This review concerns a 66-residue minibinder designed against an autophagy-related protein from Heterotrichida, a member of the machinery cells use to recycle their own contents. Structures and outcomes alike were computed from predicted interfaces; nothing here has been measured.

Target sequence: MSKSEIKEFKEKTPIEERKAKAAQMLQDNTDKFPIVLLRSKTCKYSLPAHKFIIDGNMTVGGFICAVRKYLWLKPTEGLYLYLQDTLPMLNVKLSDLYRTYSDPDGFLYMVYTNQEDKGF

Starting design: SLPERVKELIEMYRKGEITINEAAFALSPFDEVIYLLIDSKGKIYPVVEDDGKFIIIGKLKPIKNQ

The starting design sat against the target with its second helix, first strand and parts of its second and third strands. On the helix, binder A24, F25 and S28 met target P48, with F25 also reaching S46 and L47. Binder strand 1 paired with the target strand at K51 and I53, placing L36 and I38 against nonpolar target residues. At the edge, binder Y35 and E49 met target K21. This design was the first reference; each variant below was built on the reference of its moment.

Variant 1: N21Y + A24L + F25M + Y35H

Three substitutions were on helix 2: N21 hydrogen-bonded target Y70, A24 packed on P48, and F25 covered S46, L47 and P48. On strand 1, Y35 hydrogen-bonded K21 and packed on K21, M25 and K51. The variant was far inferior by the score, and the reference stayed. M25 held no steady target contact, and H35 kept only K51. Losing the aromatic ring at 25 probably contributed, though four changes came together.

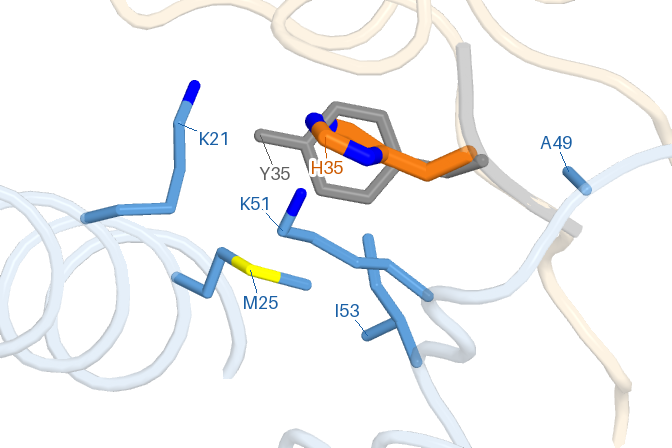
Y35H in close-up, old side chain gray, new one orange, with target residues K21, M25 and K51 in blue. The close-ups each come from a single predicted structure, whose polar contacts are dashed; the text follows the consensus of the predictions, so the two can differ.

Variant 2: S28A + G42A + E49D + F54L

Helix residue S28 packed on target P48, and G42 on strand 2 grazed A66. E49, also on strand 2, formed a salt bridge with K21 and hydrogen-bonded Q24. F54 on strand 3 packed on M25, D28 and I53. The calculation strongly disfavored this variant, so nothing was carried forward. The model gave no reliable placement, leaving no new contacts to read. Aspartate's shorter reach toward K21 may have hurt, but the set cannot be separated.

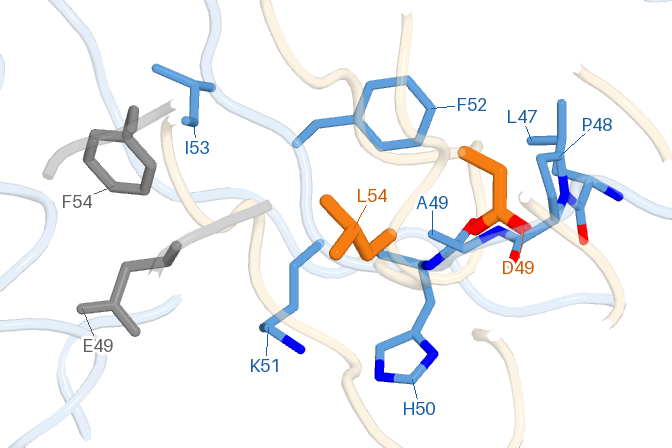
F54L and E49D, with the variant laid onto the earlier design's pose near target residues K51, F52 and I53.

Variant 3: Y35G + I38S

Both positions were on strand 1. Y35 made its K21 hydrogen bond and packed on K21, M25 and K51; I38 packed on target F52, I54, M58, F63 and A66. The variant was expected to reduce affinity greatly, and the reference was kept. G35 only grazed A49 and K51, while S38 kept backbone pairing with I53 and D55 but lost its side-chain packing. A small polar serine likely suited this nonpolar pocket poorly.

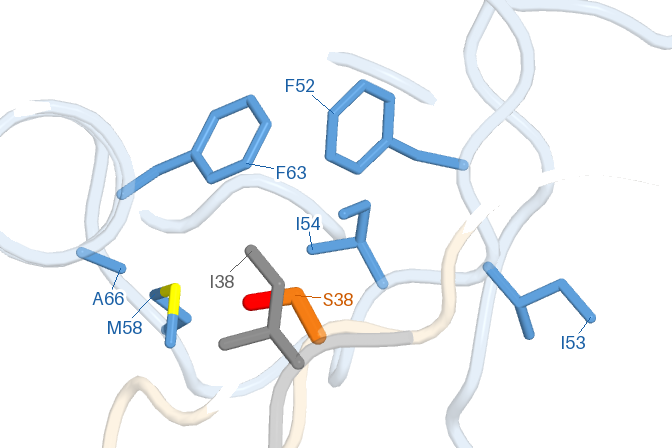
I38S beside target residues F52, I54, M58, F63 and A66.

Variant 4: F25L + L36E

F25 on helix 2 packed on target S46, L47 and P48. L36 on strand 1 packed on P48, A49 and F52 while its backbone paired with K51 and I53. By the score, this pair was far inferior to the reference, which remained in place. No dependable pose emerged. A charged glutamate among such nonpolar neighbors is a plausible cause, although F25L was changed too.

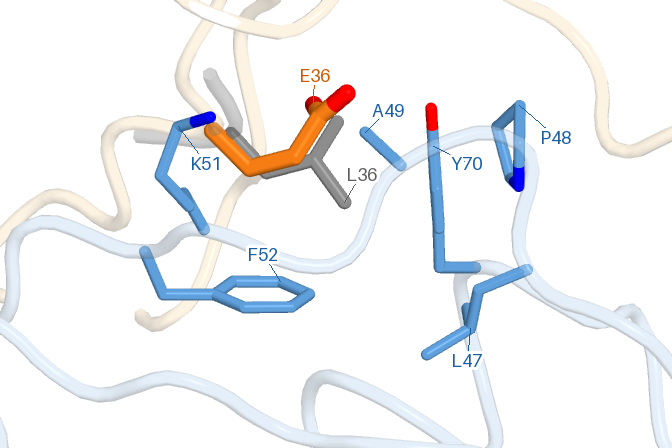
L36E facing target residues P48, A49 and F52.

Variant 5: A24L + Y35I

A24 packed on target P48 from helix 2, and Y35 on strand 1 hydrogen-bonded K21 and packed on K21, M25 and K51. The calculation disfavored the variant, plainly rather than drastically; the reference stood. L24 still packed on P48. I35 packed on M25, K51, F52 and I53, but isoleucine has no polar group with which to replace the K21 hydrogen bond. That may explain part of the drop; binder S28 and D31 also lost contacts.

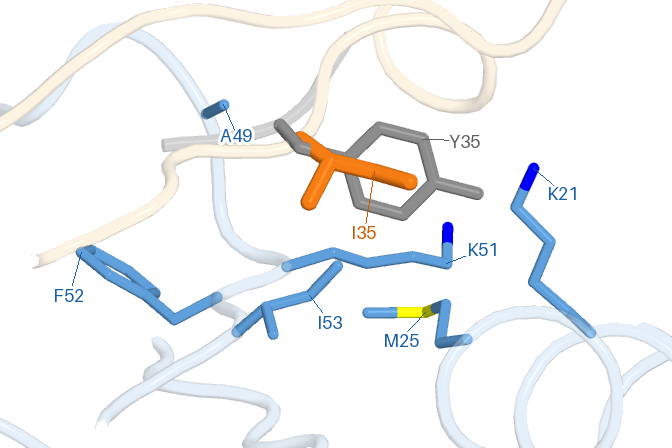
Y35I with target residues K21, M25, K51, F52 and I53.

Variant 6: F25L + Y35E + L37I + G42Y

F25 covered target S46, L47 and P48 from the helix. On strand 1, Y35 met K21, M25 and K51, and L37 packed on K32 and I53. G42 on strand 2 grazed A66. A large loss of affinity was expected, and the reference did not change. With no trustworthy pose, the contacts could not explain the result or show which substitution mattered most.

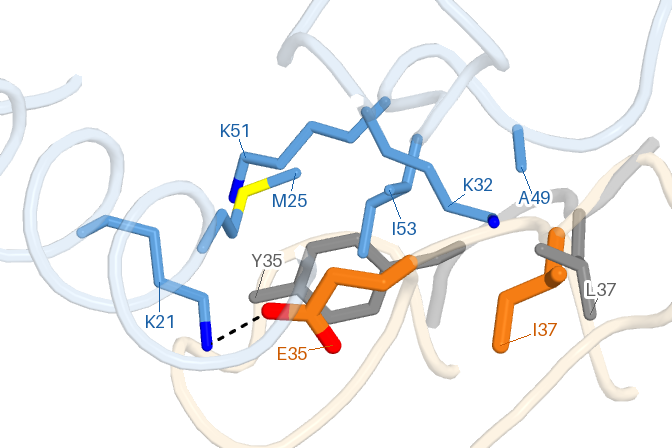
Y35E and L37I near target residues K21, K32, K51 and I53.

Variant 7: N21L + F25L + S28A + L37V

Three helix residues changed: N21 hydrogen-bonded target Y70, F25 packed on S46, L47 and P48, and S28 packed on P48. L37 on strand 1 packed on K32 and I53. The variant scored far below the reference, which was retained. L21, L25 and A28 all lacked steady target contacts, and V37 kept I53 but not K32. The smaller, non-aromatic L25 probably filled the S46–P48 surface less well.

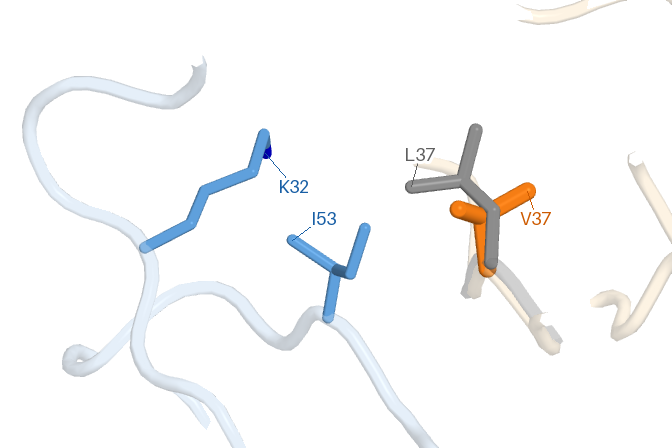
L37V and its target neighbors K32 and I53.

Variant 8: D31Q + L36Y + I44V + F54N

Loop residue D31 formed a salt bridge with target K12, packed on H50 and made a backbone hydrogen bond to K51. L36 packed on P48, A49 and F52; I44 on strand 2 packed on A66, V67 and Y70; F54 on strand 3 packed on M25, D28 and I53. The calculation disfavored the set by a wide margin, leaving the reference as it was. The pose was unreliable. Polar asparagine in place of F54 may have weakened nonpolar packing, but no single change was isolated.

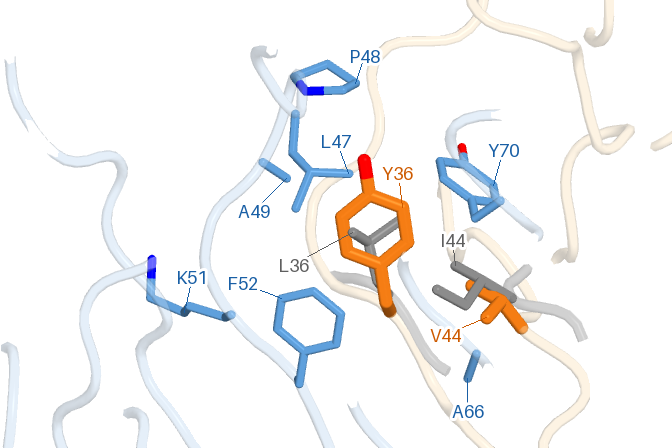
L36Y and I44V near target residues P48, A49, F52, A66 and Y70.

Variant 9: I34E + L36W

On strand 1, I34 packed on target A49, and L36 packed on P48, A49 and F52. The pair was far inferior by the score; the reference held. E34 gained a salt bridge with K21, and W36 kept A49, F52 and the backbone pairing but lost P48. Binder A24 also left P48. The larger tryptophan may have crowded this junction, at a cost the new salt bridge did not cover.

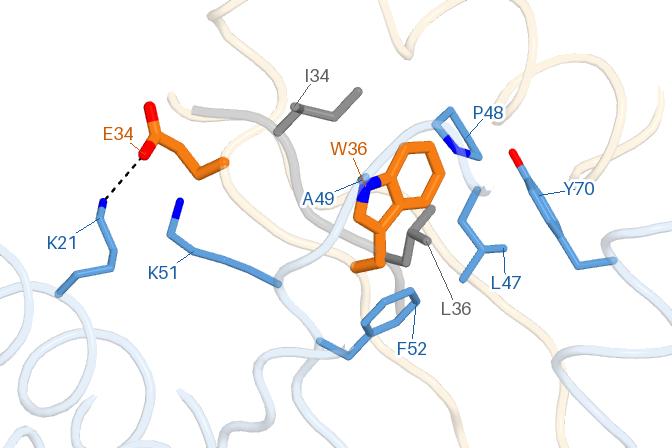
I34E and L36W against target residues K21, P48, A49 and F52.

Variant 10: V33Y + I38V

V33, in the loop before strand 1, had no steady target contact. I38 packed on target F52, I54, M58, F63 and A66. This variant was superior by the score, so both substitutions were carried into a new reference. Y33 still made no steady contact. V38 kept F52, I54 and M58 and its backbone pairing with I53, but gave up F63 and A66. The smaller nonpolar side chain may have fitted better, though the gain cannot be assigned to either change.

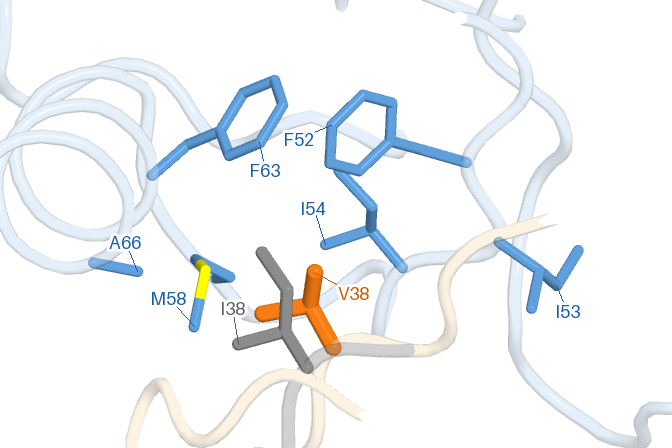
I38V against target residues F52, I54, M58, F63 and A66.

Variant 11: S28V + E32Q + G52S + I63F

S28 packed on target P48 from the helix. Among loop residues, E32 made a backbone hydrogen bond to K21, G52 grazed Q24 and D28, and I63 paired through its backbone with Y70 while packing on Y70 and L71. The variant was expected to reduce affinity greatly, so the reference stayed. The whole pose shifted. V28 lost steady contact, Q32's backbone bonded K51 instead, S52 barely met D28, and F63 only brushed S46. The bulkier F63 may have disturbed the docking.

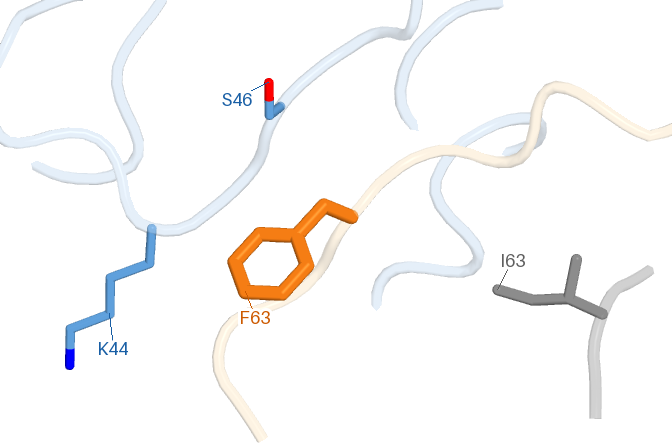
I63F, with the old binder laid onto the new pose near target residues K44 and S46.

Variant 12: A24G + L36Y + S40I + E49R

A24 packed on target P48; L36 packed on P48, A49 and F52; loop residue S40 grazed D55 and M58; and E49 hydrogen-bonded and packed on Q24. The calculation again disfavored the variant heavily, and the reference was unchanged. No dependable pose was available. R49 put a positive charge near K21, also positive, which probably did not help, but the other three changes could matter equally.

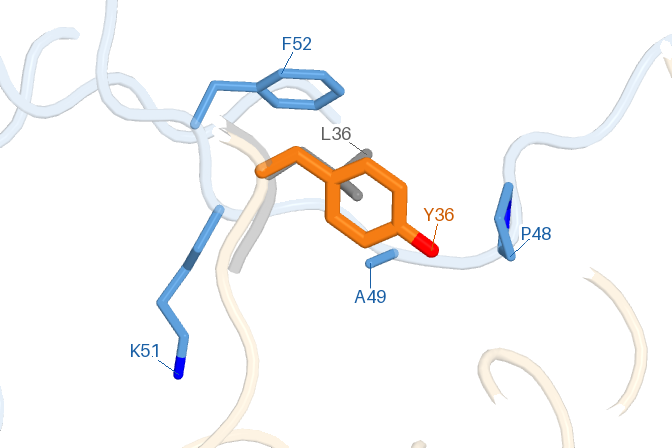
L36Y by target residues P48, A49, K51 and F52.

Variant 13: F25W + I56V

Helix residue F25 packed on target S46, L47, P48 and, in this reference, Y70. I56 on strand 3 had no steady target contact. The variant was favored by the calculation and became the reference. W25 kept S46, L47 and P48 and added a hydrogen bond to Y70, while V56 remained out of contact. Tryptophan offers both a large aromatic surface and a polar group, which phenylalanine lacks, so F25W is the likelier source of the gain.

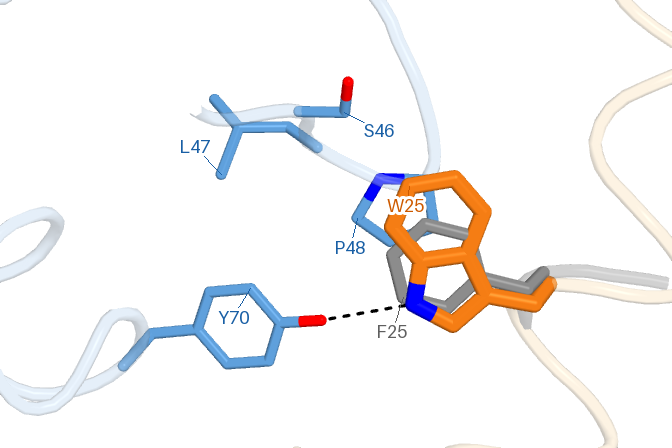
F25W among target residues S46, L47, P48 and Y70.

Variant 14: L27I + I34E

L27 on helix 2 had no steady target contact, and I34 on strand 1 only grazed target A49. The variant was level with the reference by the score and was not carried forward. I27 stayed out of contact; E34 packed on A49 and made a backbone hydrogen bond to K51. Position 34 evidently tolerated a charged side chain here, perhaps because its nonpolar contact had been so small.

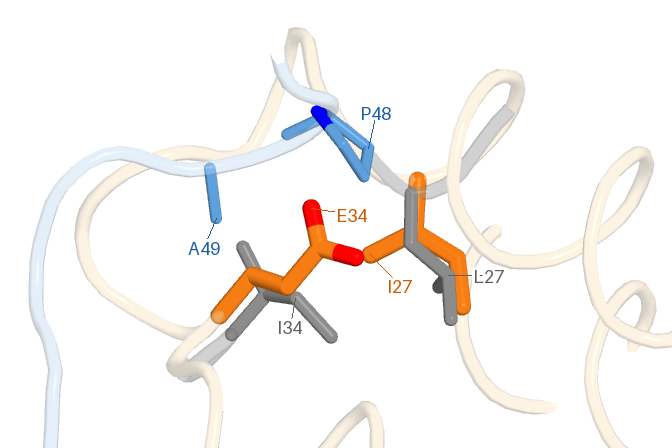
I34E and L27I near target residues P48 and A49.

Variant 15: N21D + W25F + I34V + E49D

N21 grazed target Y70; W25 packed on S46, L47 and P48 and hydrogen-bonded Y70; I34 grazed A49; and E49 held its salt bridge with K21 and hydrogen bond to Q24. Affinity was expected to fall sharply, so the reference remained. No pose could be trusted. F25 had served in an earlier reference, so W25F alone probably does not account for so large a drop.

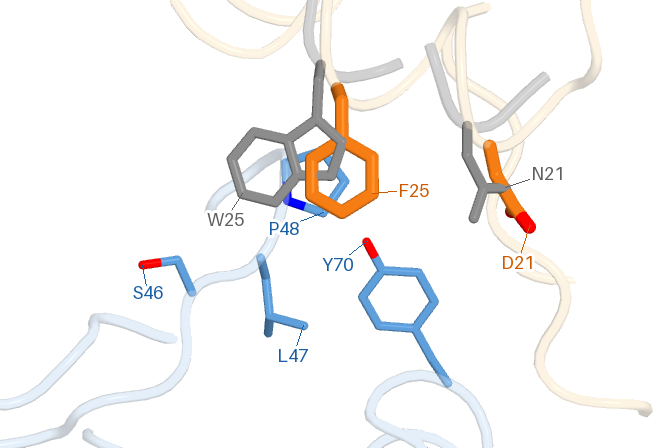
W25F and N21D, with the variant laid onto the earlier design's pose near target residues S46, L47, P48 and Y70.

Variant 16: A26G + D31P

A26 on helix 2 had no steady target contact. Loop residue D31 hydrogen-bonded target H50, formed a salt bridge with K51 and made a backbone hydrogen bond to K51. The calculation found essentially no difference, and the reference was kept. G26 still touched nothing steadily; P31 packed on H50 and preserved the backbone bond to K51. The aspartate's charge was apparently not essential.

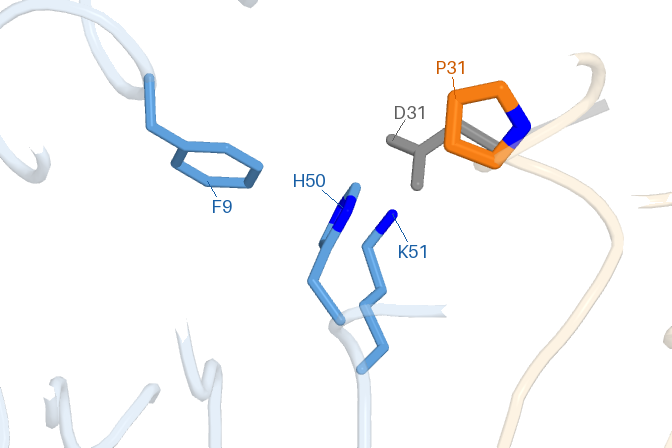
D31P beside target residues H50 and K51.

Variant 17: I34V + L60F

I34 grazed target A49, while L60, in the C-terminal loop, packed on Y70. The variant was far inferior by the score and the reference stood. V34 grazed A49 and K51. F60 packed on both P48 and Y70, yet binder L36 lost P48 and I63 lost L71. The larger ring may have displaced its neighbors, making the added contact a poor trade.

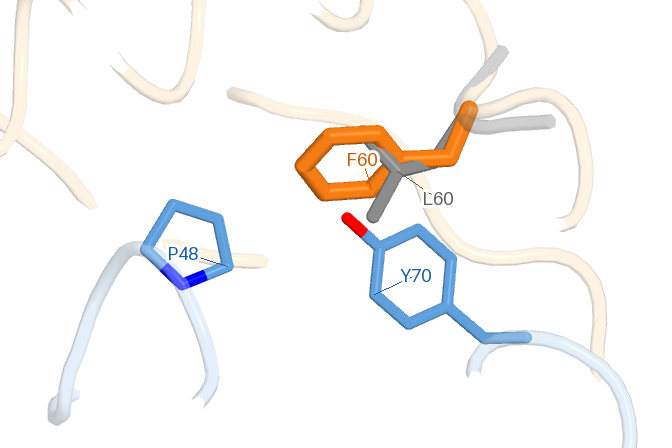
L60F with target residues P48 and Y70.

Variant 18: L27I + D31P + I34E + P46L

L27 and strand 2 residue P46 had no steady target contact. D31 met target H50 and K51, and I34 grazed A49. The combination was expected to enhance affinity, and all four substitutions entered the new reference. P31 kept its backbone hydrogen bond to K51, E34 packed on A49, and I27 and L46 stayed out of contact. Binder E49 lost its contacts with Q24, and Y35 lost M25. The contacts do not explain the gain, nor which change supplied it.

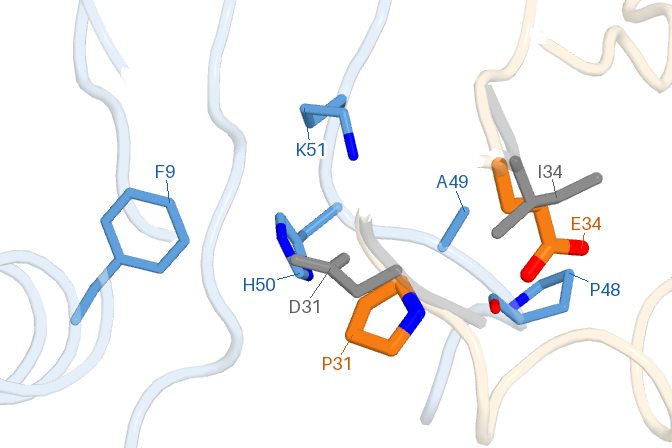
D31P and I34E around target residues A49, H50 and K51.

Variant 19: P31A + E34D + L37R + F54L

P31 made its backbone hydrogen bond to target K51, E34 packed on A49, L37 packed on K32 and I53, and F54 packed on Q24, M25, D28 and I53. The score barely distinguished the variant from the reference, which was retained. A31 kept the backbone bond, D34 made one to K51, R37 kept only I53, and L54 merely grazed its neighbors. Regained contacts from binder Y35 to M25 and E49 to Q24 may have offset the losses.

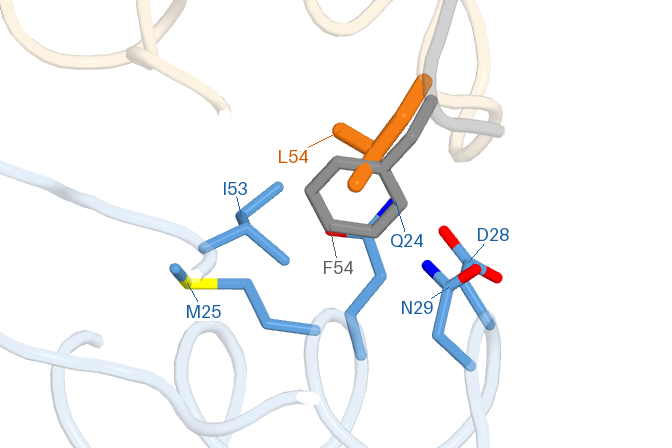
F54L near target residues Q24, M25, D28 and I53.

The best design

The eighteenth variant remained the overall best, and was far superior to the starting design by the score. It carried F25W, L27I, D31P, V33Y, I34E, I38V, P46L and I56V.

Final design: SLPERVKELIEMYRKGEITINEAAWAISPFPEYEYLLVDSKGKIYLVVEDDGKFIVIGKLKPIKNQ

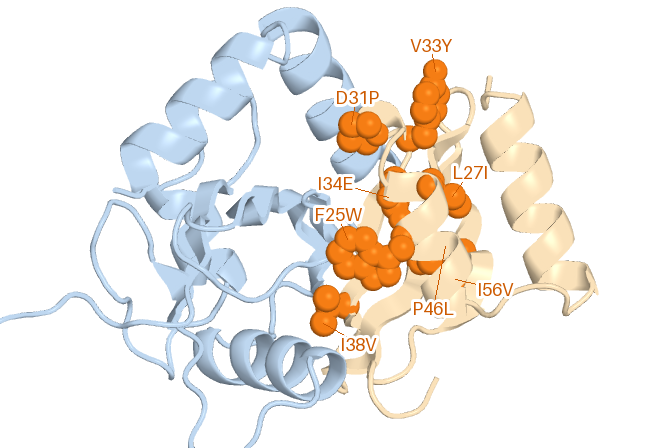
The whole final complex, target pale blue and binder pale orange, with side chains that differ from the start shown as orange spheres.

What this target wants from a binder

The predictions favor a large aromatic at helix position 25, covering target S46, L47 and P48. Tryptophan, which also hydrogen-bonds Y70, did best; leucine and methionine appeared only in disfavored combinations. Nearby, small A24 and S28 fit against P48, and their replacements never appeared in an improved design.

On strand 1, they favor leucine at 36, against P48, A49 and F52: glutamate, tyrosine and tryptophan all came with large losses, always alongside other changes. Position 38 wants a compact nonpolar side chain, with valine in the best design and serine a poor prospect. Tyrosine is the safest choice at 35, since histidine, glycine, isoleucine and glutamate all came in disfavored variants.

Glutamate at 49 suits K21; aspartate and arginine there accompanied large losses, though never alone. Position 31 is more forgiving: proline and alanine both kept the backbone hydrogen bond to K51. Position 34 accepts glutamate, but its result depended on its companions. F54 offers broad packing, yet leucine was tolerated once, so its importance is less certain. In the C-terminal loop, L60 and I63 are best left alone, as phenylalanine at either came with a large loss.

Above all, the predictions favor preserving the strand pairing with K51 and I53 and the nonpolar packing around P48 and F52, while avoiding charge or excess bulk at position 36.